The target is the urease accessory protein UreE from Labrys, possibly just one domain of it.

Target sequence: MLHATSHCHHDSRLPVGTITLDHRGRHLRRKRLITDQGDIVMIDLPEAVLLADGDALVLKDGRTLTILAAPEELYAVRPGRQCPLAHLAWHLGNRHLAAEIGTEIILIERDPVIRTMLQGLGAEIQEVVSGFQPVHGAYHGHAHGHHHDHGHGHD

Starting minibinder: QRRRLAFDRFLLRRAFRHFVRFAYHFLRYMTRLFRNYQRARHHHHHHHGGDGREAKRELERKMANYLRQFDKFKRVFLEALRLLKRQQ

The two are predicted to dock like this:
């Protein structure tokens, strides 16, 4: 059984295996997983992290596993003539939606209601299949208490 | 129209890079898998152990699992090819 205790970007070591996971599955701290090679690995990281495509898990014995982003069904969102990309990102963040925000496009999970809202703002939407690395809000690690906005603030 | 063509090429390059990273690891692991199988067969031959049939079953299982992973990433490429064909 493999035991992963840390992670790093851009490791040059040859990995002993890979783990292919969608974005939700790459949000890891403590979990038992099966590698793409069929080996059991215990993940035990100091803090929760959203691992990116190509990141390495470092095993207790010094070997590595490579994280691969599973392909996901997404919308690719481009700004329209009247709505800049930054405004689209704000609307998505206001709805607490996971989004990968680039300089030219935004990627989101497919949801027809959100597509209709974005198109109403003038965005161009295209269906794509791609790896997905969404961003988090700055306060995600702070919400350990009982106070939360998601249910009561509503809308 | 010209902007949509540039956008589709951007998505195609993204998909290609994603597939190539997977393919690199796939090829390296398959090579290692076959060498491990050969070692396990060599051990069985010399030690008269039961590992020969087990090693074959293990290789078959791992190959099948990797073929399923390959099919997932192939879908990325097929979607990109559909986008490219729509522009001709």
């Amino acid at each position: 059984m493999l035991h992963a205790t840390s992670h790093c970007h851009h490791d040059s070591r040859l990995p002993v295996g890979t783990i292919t996971l969608d974005h939700r599955g790459r949000h890891l701290r403590r979990k038992r997983l099966i590698t793409d090679q069929g080996d059991i690995v215990m993940i035990d990281l100091p803090e929760a992290v959203l691992l990116a495509d190509g990141d390495a898990l470092v095993l207790k014995d010094g070997r590595t596993l490579t994280i691969l982003a599973a392909p996901e069904e997404l919308y690719a969102v481009r700004p329209g003539r009247q709505c800049p990309l930054a405004h689209l990102a704000w609307h998505l963040g206001n709805r607490h939606l996971a989004a990968e925000i680039g300089t030219e496009i935004i990627l989101i999970e497919r949801d027809p209601v959100i597509r209709t809202m974005l198109q109403g703002l003038g965005a161009e939407i295209q269906e794509v299949v791609s790896g997905f690395q969404p961003v988090h809000g700055a306060y995600h690690g702070h919400a350990h208490g009982h106070h939360h906005d998601h249910g009561h603030g509503h809308d | 129209q010209r902007r949509r063509l540039a956008f589709d090429r951007f998505l195609l390059r993204r998909a290609f890079r994603h597939f190539v990273r997977f393919a690199y690891h796939f090829l390296r692991y398959m090579t290692r898998l076959f060498r491990n199988y050969q070692r396990a067969r060599h051990h069985h031959h010399h030690h008269h152990g039961g590992d020969g049939r087990e090693a074959k079953r293990e290789l078959e299982r791992k190959m099948a699992n990797y073929l399923r992973q390959f099919d997932k990433f192939k879908r990325v490429f097929l979607e990109a090819l559909r986008l490219l064909k729509r522009q001709q």

Every structure and change in binding below is a computer prediction, not an experimental observation.

The first variant, F22E with K62H, is predicted to bind far worse than the starting design, which remains the reference. The binder's Phe22 in helix 1 only grazes the target's Leu68, and its Lys62 in helix 2 only grazes the target's Gln37 and Asp39. The variant cannot be placed reliably. A charge beside a leucine could be costly, but such light contacts hardly explain the result.

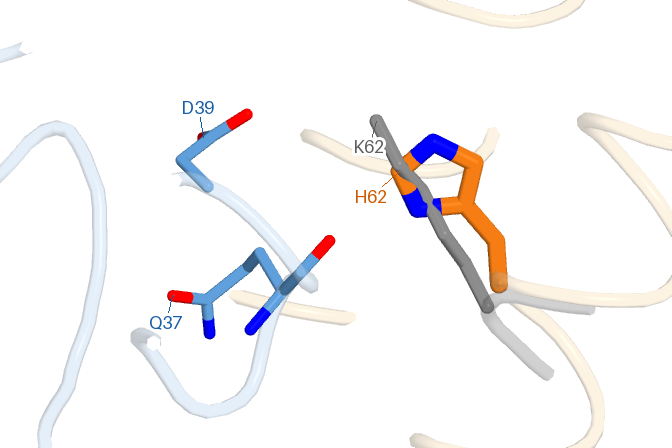
K62H near the target's Gln37 and Asp39, with the old side chain in gray, the new one in orange and target residues in blue. Throughout, dashed lines are the polar contacts of just the one model drawn; the description keeps to bonds found in a majority of the models.

H18A with E79R is predicted to bind worse. The binder's His18, in helix 1, hydrogen bonds to the target backbone at Ala69 and Gly131 and rests against Pro71. Alanine cannot make those bonds and finds no lasting contact. In helix 2, Arg79 touches the target's Val129 as Glu79 did, but the salt bridge from the binder's Arg75 to the target's Glu73 disappears. Either mutation could contribute.

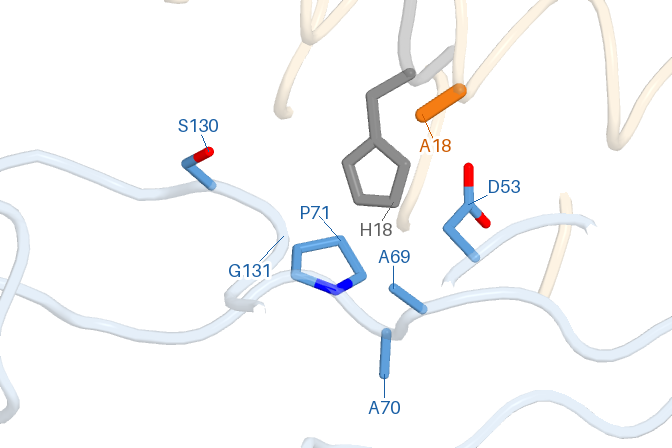
H18A beside the target's Ala69, Pro71 and Gly131.

Combining H25R and N65H gives much worse predicted binding, with no trustworthy pose. The binder's His25 sits against the target's Pro15, Thr18 and Thr66, while its Asn65 just brushes Asp36 and Gln37. A compact ring may suit that uncharged patch better than a long, charged arginine, though N65H is not ruled out.

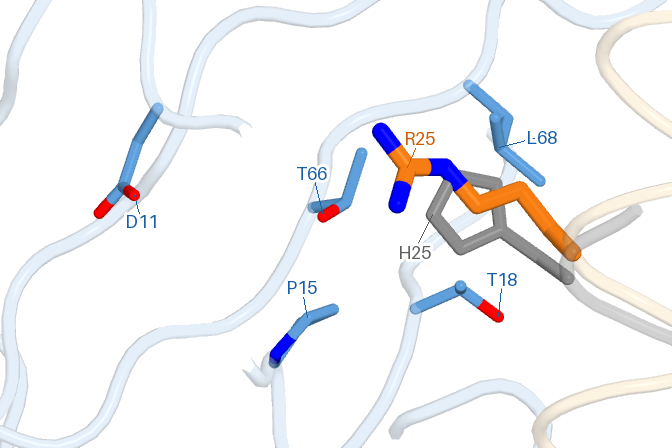
H25R among the target's Pro15, Thr18 and Thr66.

With R28H and Y66F, the design is predicted to bind better, and this becomes the reference. His28 in helix 1 keeps the contact arginine had with the target's Leu14. In helix 2, Tyr66 lay against the target's Asp36 and Gln37, whereas Phe66 only skims Asp36. Elsewhere, the binder's Leu11 gains contact with the target's Ile105, and its Arg21 fits closer to Asp53. The pair may help the helices settle, but the contacts give no clear cause.

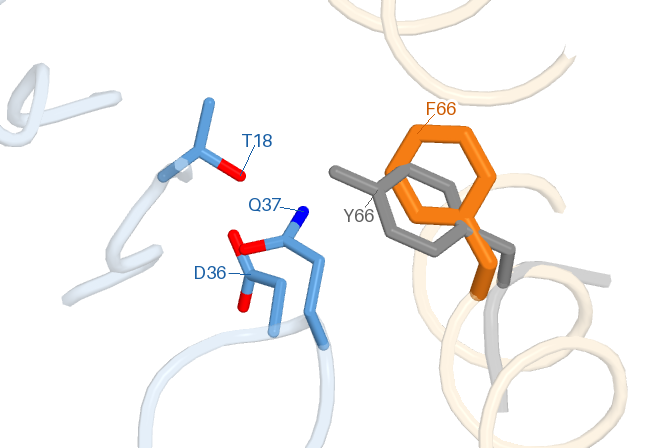
Y66F near the target's Asp36 and Gln37.

F10Y plus F73Y is predicted to bind far worse. Each adds a hydroxyl to a ring. At binder position 10, contact with the target's Ile105 is lost. At position 73, tyrosine gains a hydrogen bond to the target's Ala69 backbone and keeps Pro71, but leaves Thr20 and Leu68. The new bond apparently cannot repay the lost packing.

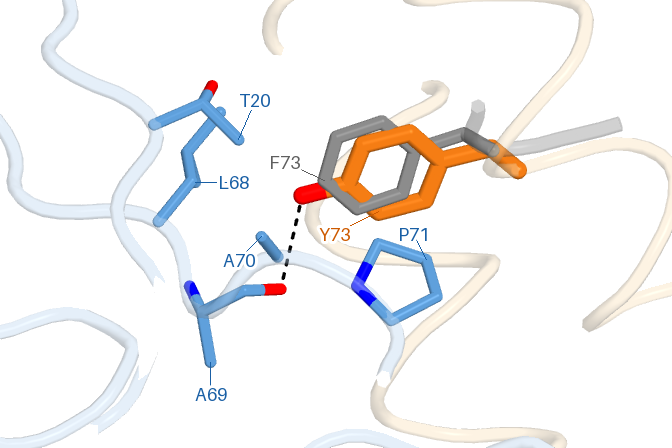
F73Y with the target's Thr20, Leu68, Ala69 and Pro71.

Predicted binding is also much worse for D8M with R32I, which has no dependable placement. The binder's Asp8 is only marginally in contact with the target's Gln126, but its Arg32 lies against Leu14 and hydrogen bonds to the Pro15 backbone. Isoleucine's side chain cannot donate that bond, which may be part of the cost.

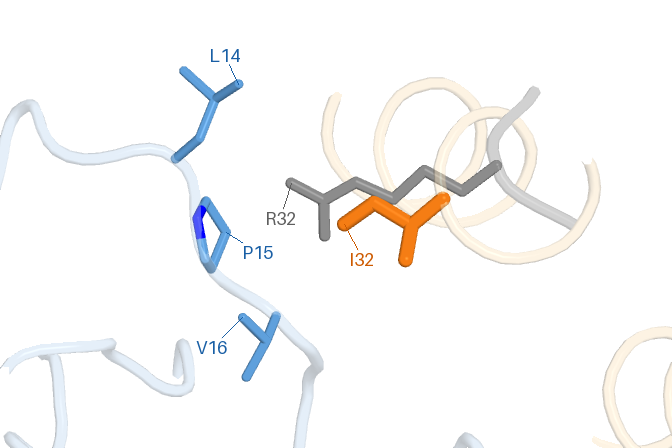
R32I beside the target's Leu14, Pro15 and Val16.

Pairing H18A with H42R yields a variant predicted to bind far worse. Ala18 again gives up the links to the target's Ala69, Gly131 and Pro71, and the binder's Leu11 and Arg32 lose their hold on Ile105 and the Pro15 backbone, respectively. Binder position 42 makes no consistent contact as either residue, so the missing His18 is the likelier cause.

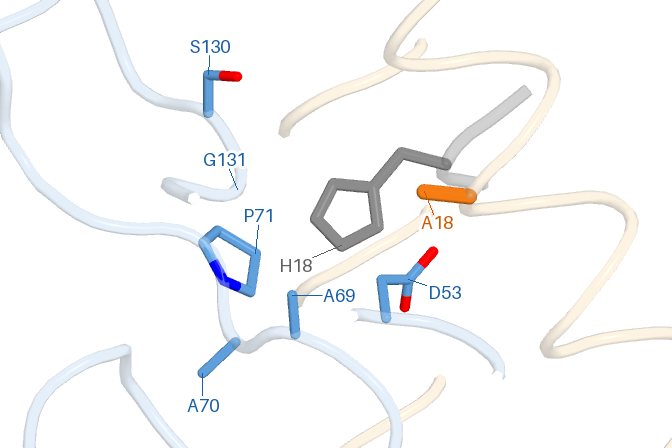
H18A facing the target's Ala69, Pro71 and Gly131.

E79S and R82F, both in helix 2, are together predicted to bind worse. The binder's Glu79 lies along the target's Val128 and Val129 and hydrogen bonds to the Val129 backbone. The shorter serine keeps the bond but loses Val128. Phe82 cannot reproduce arginine's hydrogen bond to the target's Glu127 backbone and merely brushes Gln126. A weaker grip on this strand is a plausible explanation.

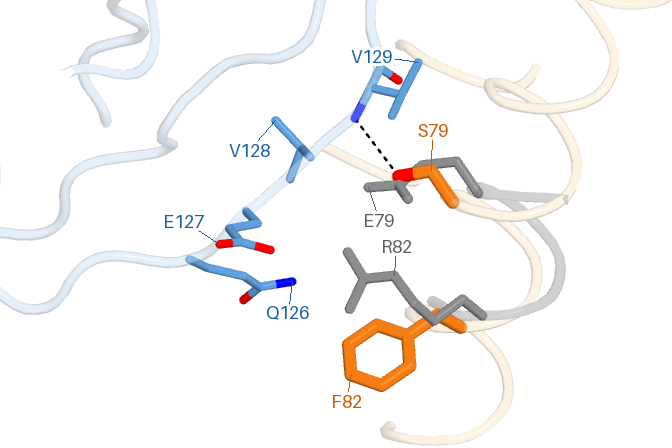
E79S and R82F along the target's Gln126, Glu127, Val128 and Val129.

The F7Y, R14T variant is predicted to bind far worse, and its position on the target is uncertain. The binder's Phe7 nestles among the target's Ala76, Arg78, Ile105 and Gln126. Its Arg14 forms a salt bridge with the target's Glu100, touches Leu107, and hydrogen bonds to Ser130 and the Gly131 backbone. Threonine is probably too short for that network and has no charge, though tyrosine's extra bulk could also matter.

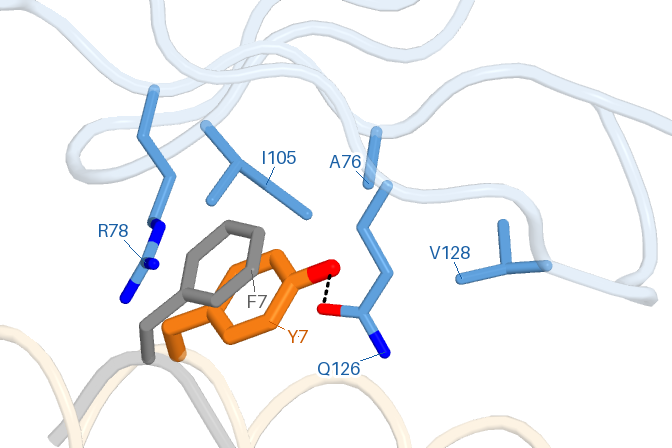
F7Y among the target's Ala76, Arg78, Ile105 and Gln126.

For Q69R with R86Q, the prediction is worse binding. The binder's Gln69 hydrogen bonds to the target's Thr20 and Asp36. Arginine stays against both and forms a salt bridge with Asp36, but drops the Thr20 bond. Binder position 86 skims Gln126 either way, while Phe7 and Phe73 lose some packing against the target. Adding a salt bridge need not improve the whole interface.

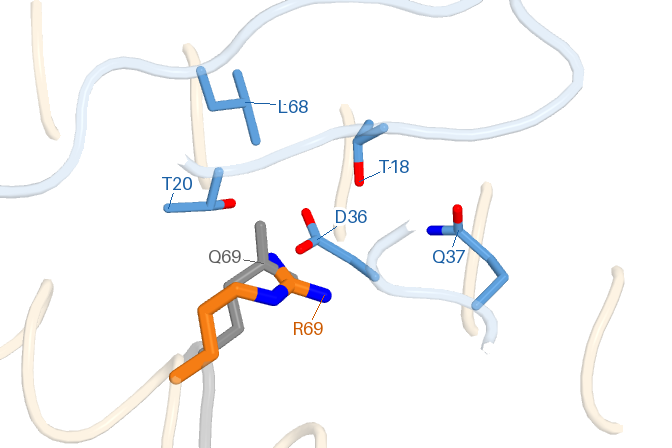
Q69R next to the target's Thr20 and Asp36.

F10L with R14E is predicted to bind far worse, leaving no reliable pose. Leucine offers less surface than the binder's Phe10 to the target's Ile105. Glutamate at binder position 14 puts a negative charge where arginine paired with the target's Glu100, so repulsion is a reasonable suspect.

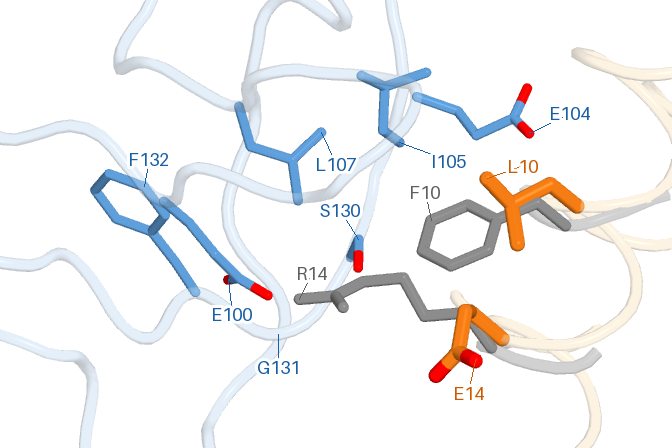
R14E and F10L near the target's Glu100, Ile105, Ser130 and Gly131.

R14K alongside E79F is predicted to bind worse. The binder's Lys14 preserves the Glu100 salt bridge and Leu107 contact, but not the hydrogen bonds to the target's Ser130 and Gly131. This suggests that arginine's branched guanidinium group supplies more than charge. Phe79 still covers the target's Val128 and Val129 but loses the backbone bond, so both mutations sacrifice polar contacts.

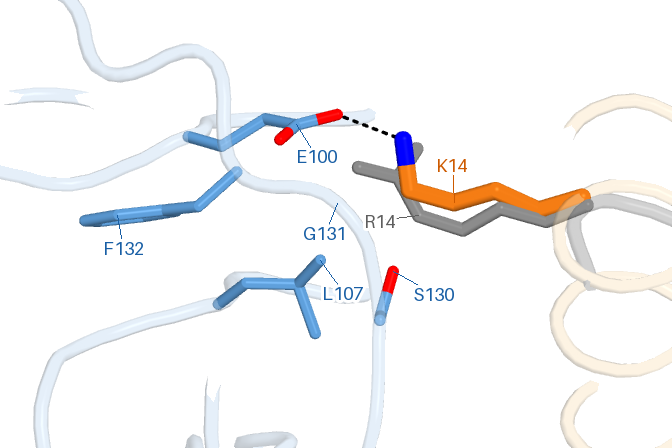
R14K with the target's Glu100, Leu107, Ser130 and Gly131.

Y24G with K72L is predicted to bind better and takes over as the reference. Binder position 24 has no regular target contact before or after. Lys72 only grazed the target's Pro71, whereas Leu72 settles against it, a natural match of nonpolar surfaces. The binder's Tyr29 also gains contact with the target's Val16 and hydrogen bonds to the Pro15 and Gly17 backbone, while Arg32 loses its Pro15 bond. Leucine offers the more direct explanation, but glycine may help by letting helix 1 shift.

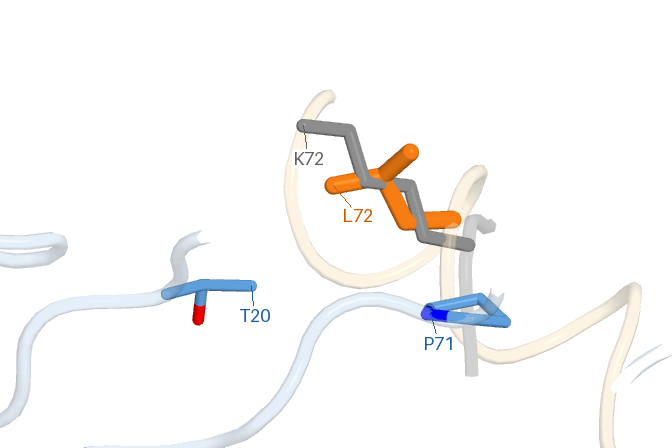
K72L beside the target's Thr20 and Pro71.

H18T and E79M give worse predicted binding. The binder's Thr18 keeps neither histidine's bond to the target's Ala69 backbone nor its Pro71 contact, so being polar appears insufficient without the reach. Met79, like phenylalanine earlier, lies along the target's Val128 and Val129 without bonding to the backbone.

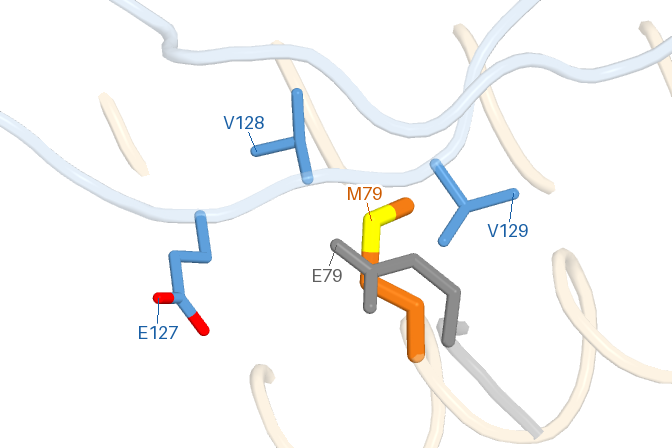
E79M along the target's Glu127, Val128 and Val129.

H25T with the reversion F66Y is predicted to bind far worse. The binder's Thr25 keeps the target's Thr18 and picks up Pro15, but loses Thr66, while Tyr66 leans on the target's Gln37. Farther away, the binder's His18 and Gln69 lose their hydrogen bonds to Ala69 and Thr20, and Arg75 loses its salt bridge to Glu73. Such scattered losses suggest a shift of the whole binder that neither mutation can be singled out for.

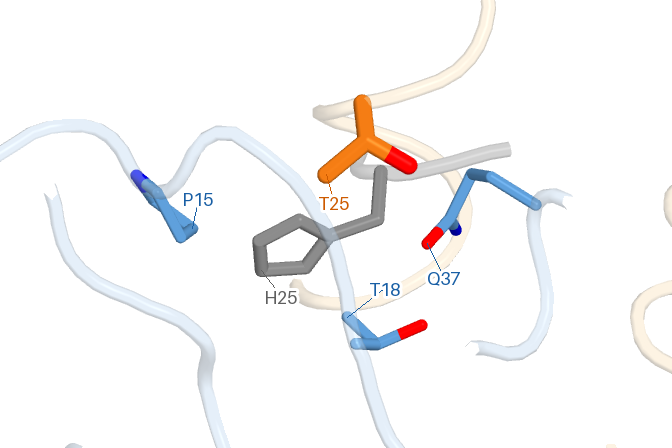
H25T near the target's Pro15, Thr18 and Gln37, with the old binder laid onto the new pose.

A variant carrying L11P and N65D is predicted to bind far worse and cannot be positioned with confidence. The binder's Leu11 rests on the target's Ile105, and proline, lacking a backbone NH, probably disrupts helix 1 there. Asp65 also brings a negative charge near the target's Asp36, which asparagine only brushed.

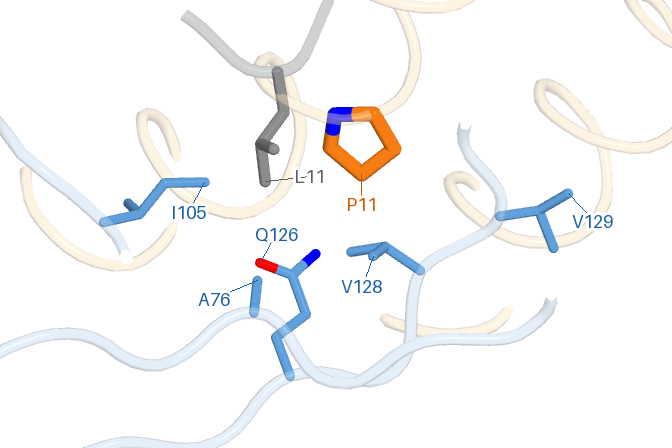
L11P near the target's Ala76, Ile105 and Val128.

R4W with H28W leaves predicted binding about the same, so the reference is kept. The binder's Trp4 only skims the target's Arg78, Glu124 and Gln126. Trp28 trades histidine's Leu14 contact for the target's Val16, Gly17 and Gln37, while the binder's Tyr29 loses its Val16 contact and its bonds to Pro15 and Gly17. The large ring seems to take over its neighbor's territory, so gains and losses may cancel.

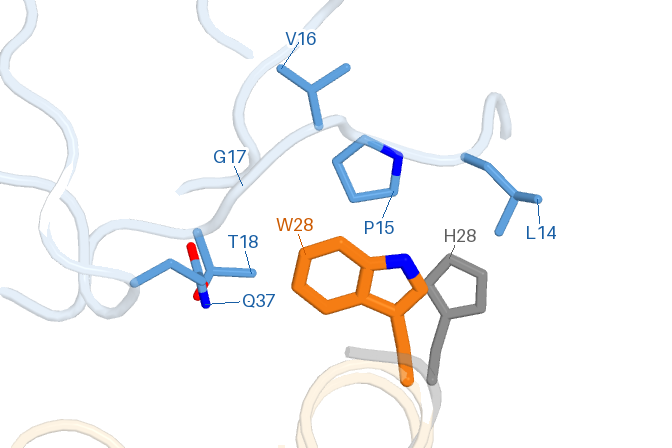
H28W among the target's Leu14, Val16, Gly17 and Gln37.

F7T with Y29L is predicted to bind better and becomes the reference. The binder's Thr7 retains phenylalanine's contacts with the target's Arg78 and Ile105, adds Glu104, and hydrogen bonds to Arg78. A small hydroxyl side chain seems to suit this partly charged spot. Leu29 keeps Val16 and Gly17 but gives up tyrosine's other contacts, including its backbone bonds. The binder's His28 now bonds to the target's Pro15 backbone, and its Arg3 reaches Pro79. The pair wins despite bringing the binder's Arg32 close to the target's like-charged Arg63, and the credit cannot be divided.

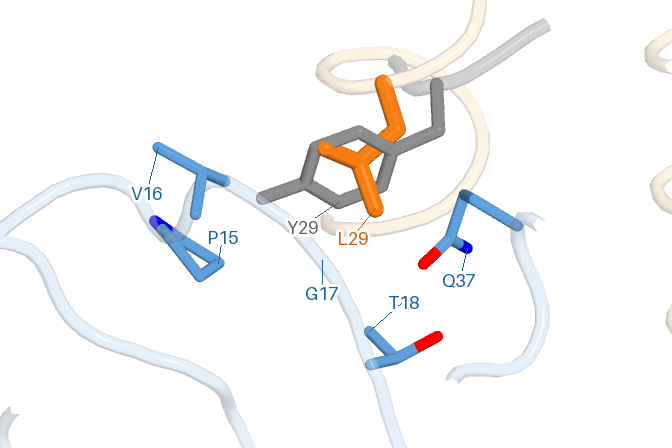
Y29L against the target's Pro15, Val16 and Gly17.

That design is the best overall. It carries F7T, Y24G, R28H, Y29L, Y66F and K72L, has a confidently modelled interface, and is predicted to bind far better than the start.

Final sequence: QRRRLATDRFLLRRAFRHFVRFAGHFLHLMTRLFRNYQRARHHHHHHHGGDGREAKRELERKMANFLRQFDLFKRVFLEALRLLKRQQ

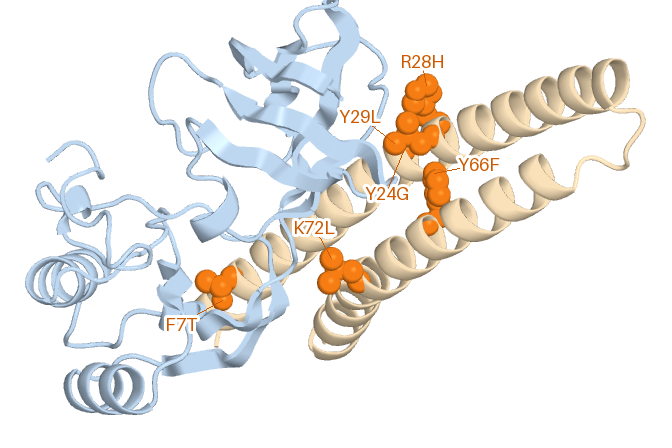
The final complex, with the target in pale blue, the binder in pale orange and side chains that differ from the start as orange spheres.

Since the mutations come in pairs, what this target wants at any one position is an inference. In binder helix 1, the predictions favor Arg14 for the target's Glu100, Ser130 and Gly131, His18 for the Ala69 backbone, and His25 for Pro15, Thr18 and Thr66. They favor nonpolar Phe10 and Leu11 against Ile105, a small hydrogen-bonding Thr7 by Arg78, and His28 and Leu29 along the loop from Leu14 to Gly17. Arg21, never varied, keeps its salt bridge to the target's Asp53.

In binder helix 2, they favor nonpolar Leu72 and Phe73 over the target's Thr20, Leu68 and Pro71, and Phe66 near Gln37. Hydrogen-bonding side chains are preferred at Gln69, facing Asp36, and at Glu79 and Arg82, facing the backbone of Val129 and Glu127.

The predictions argue against shortening or reversing the charge of the binder's Arg14, shrinking His18, replacing His25 or Glu79, adding hydroxyls to Phe10 and Phe73 together, and putting proline into helix 1.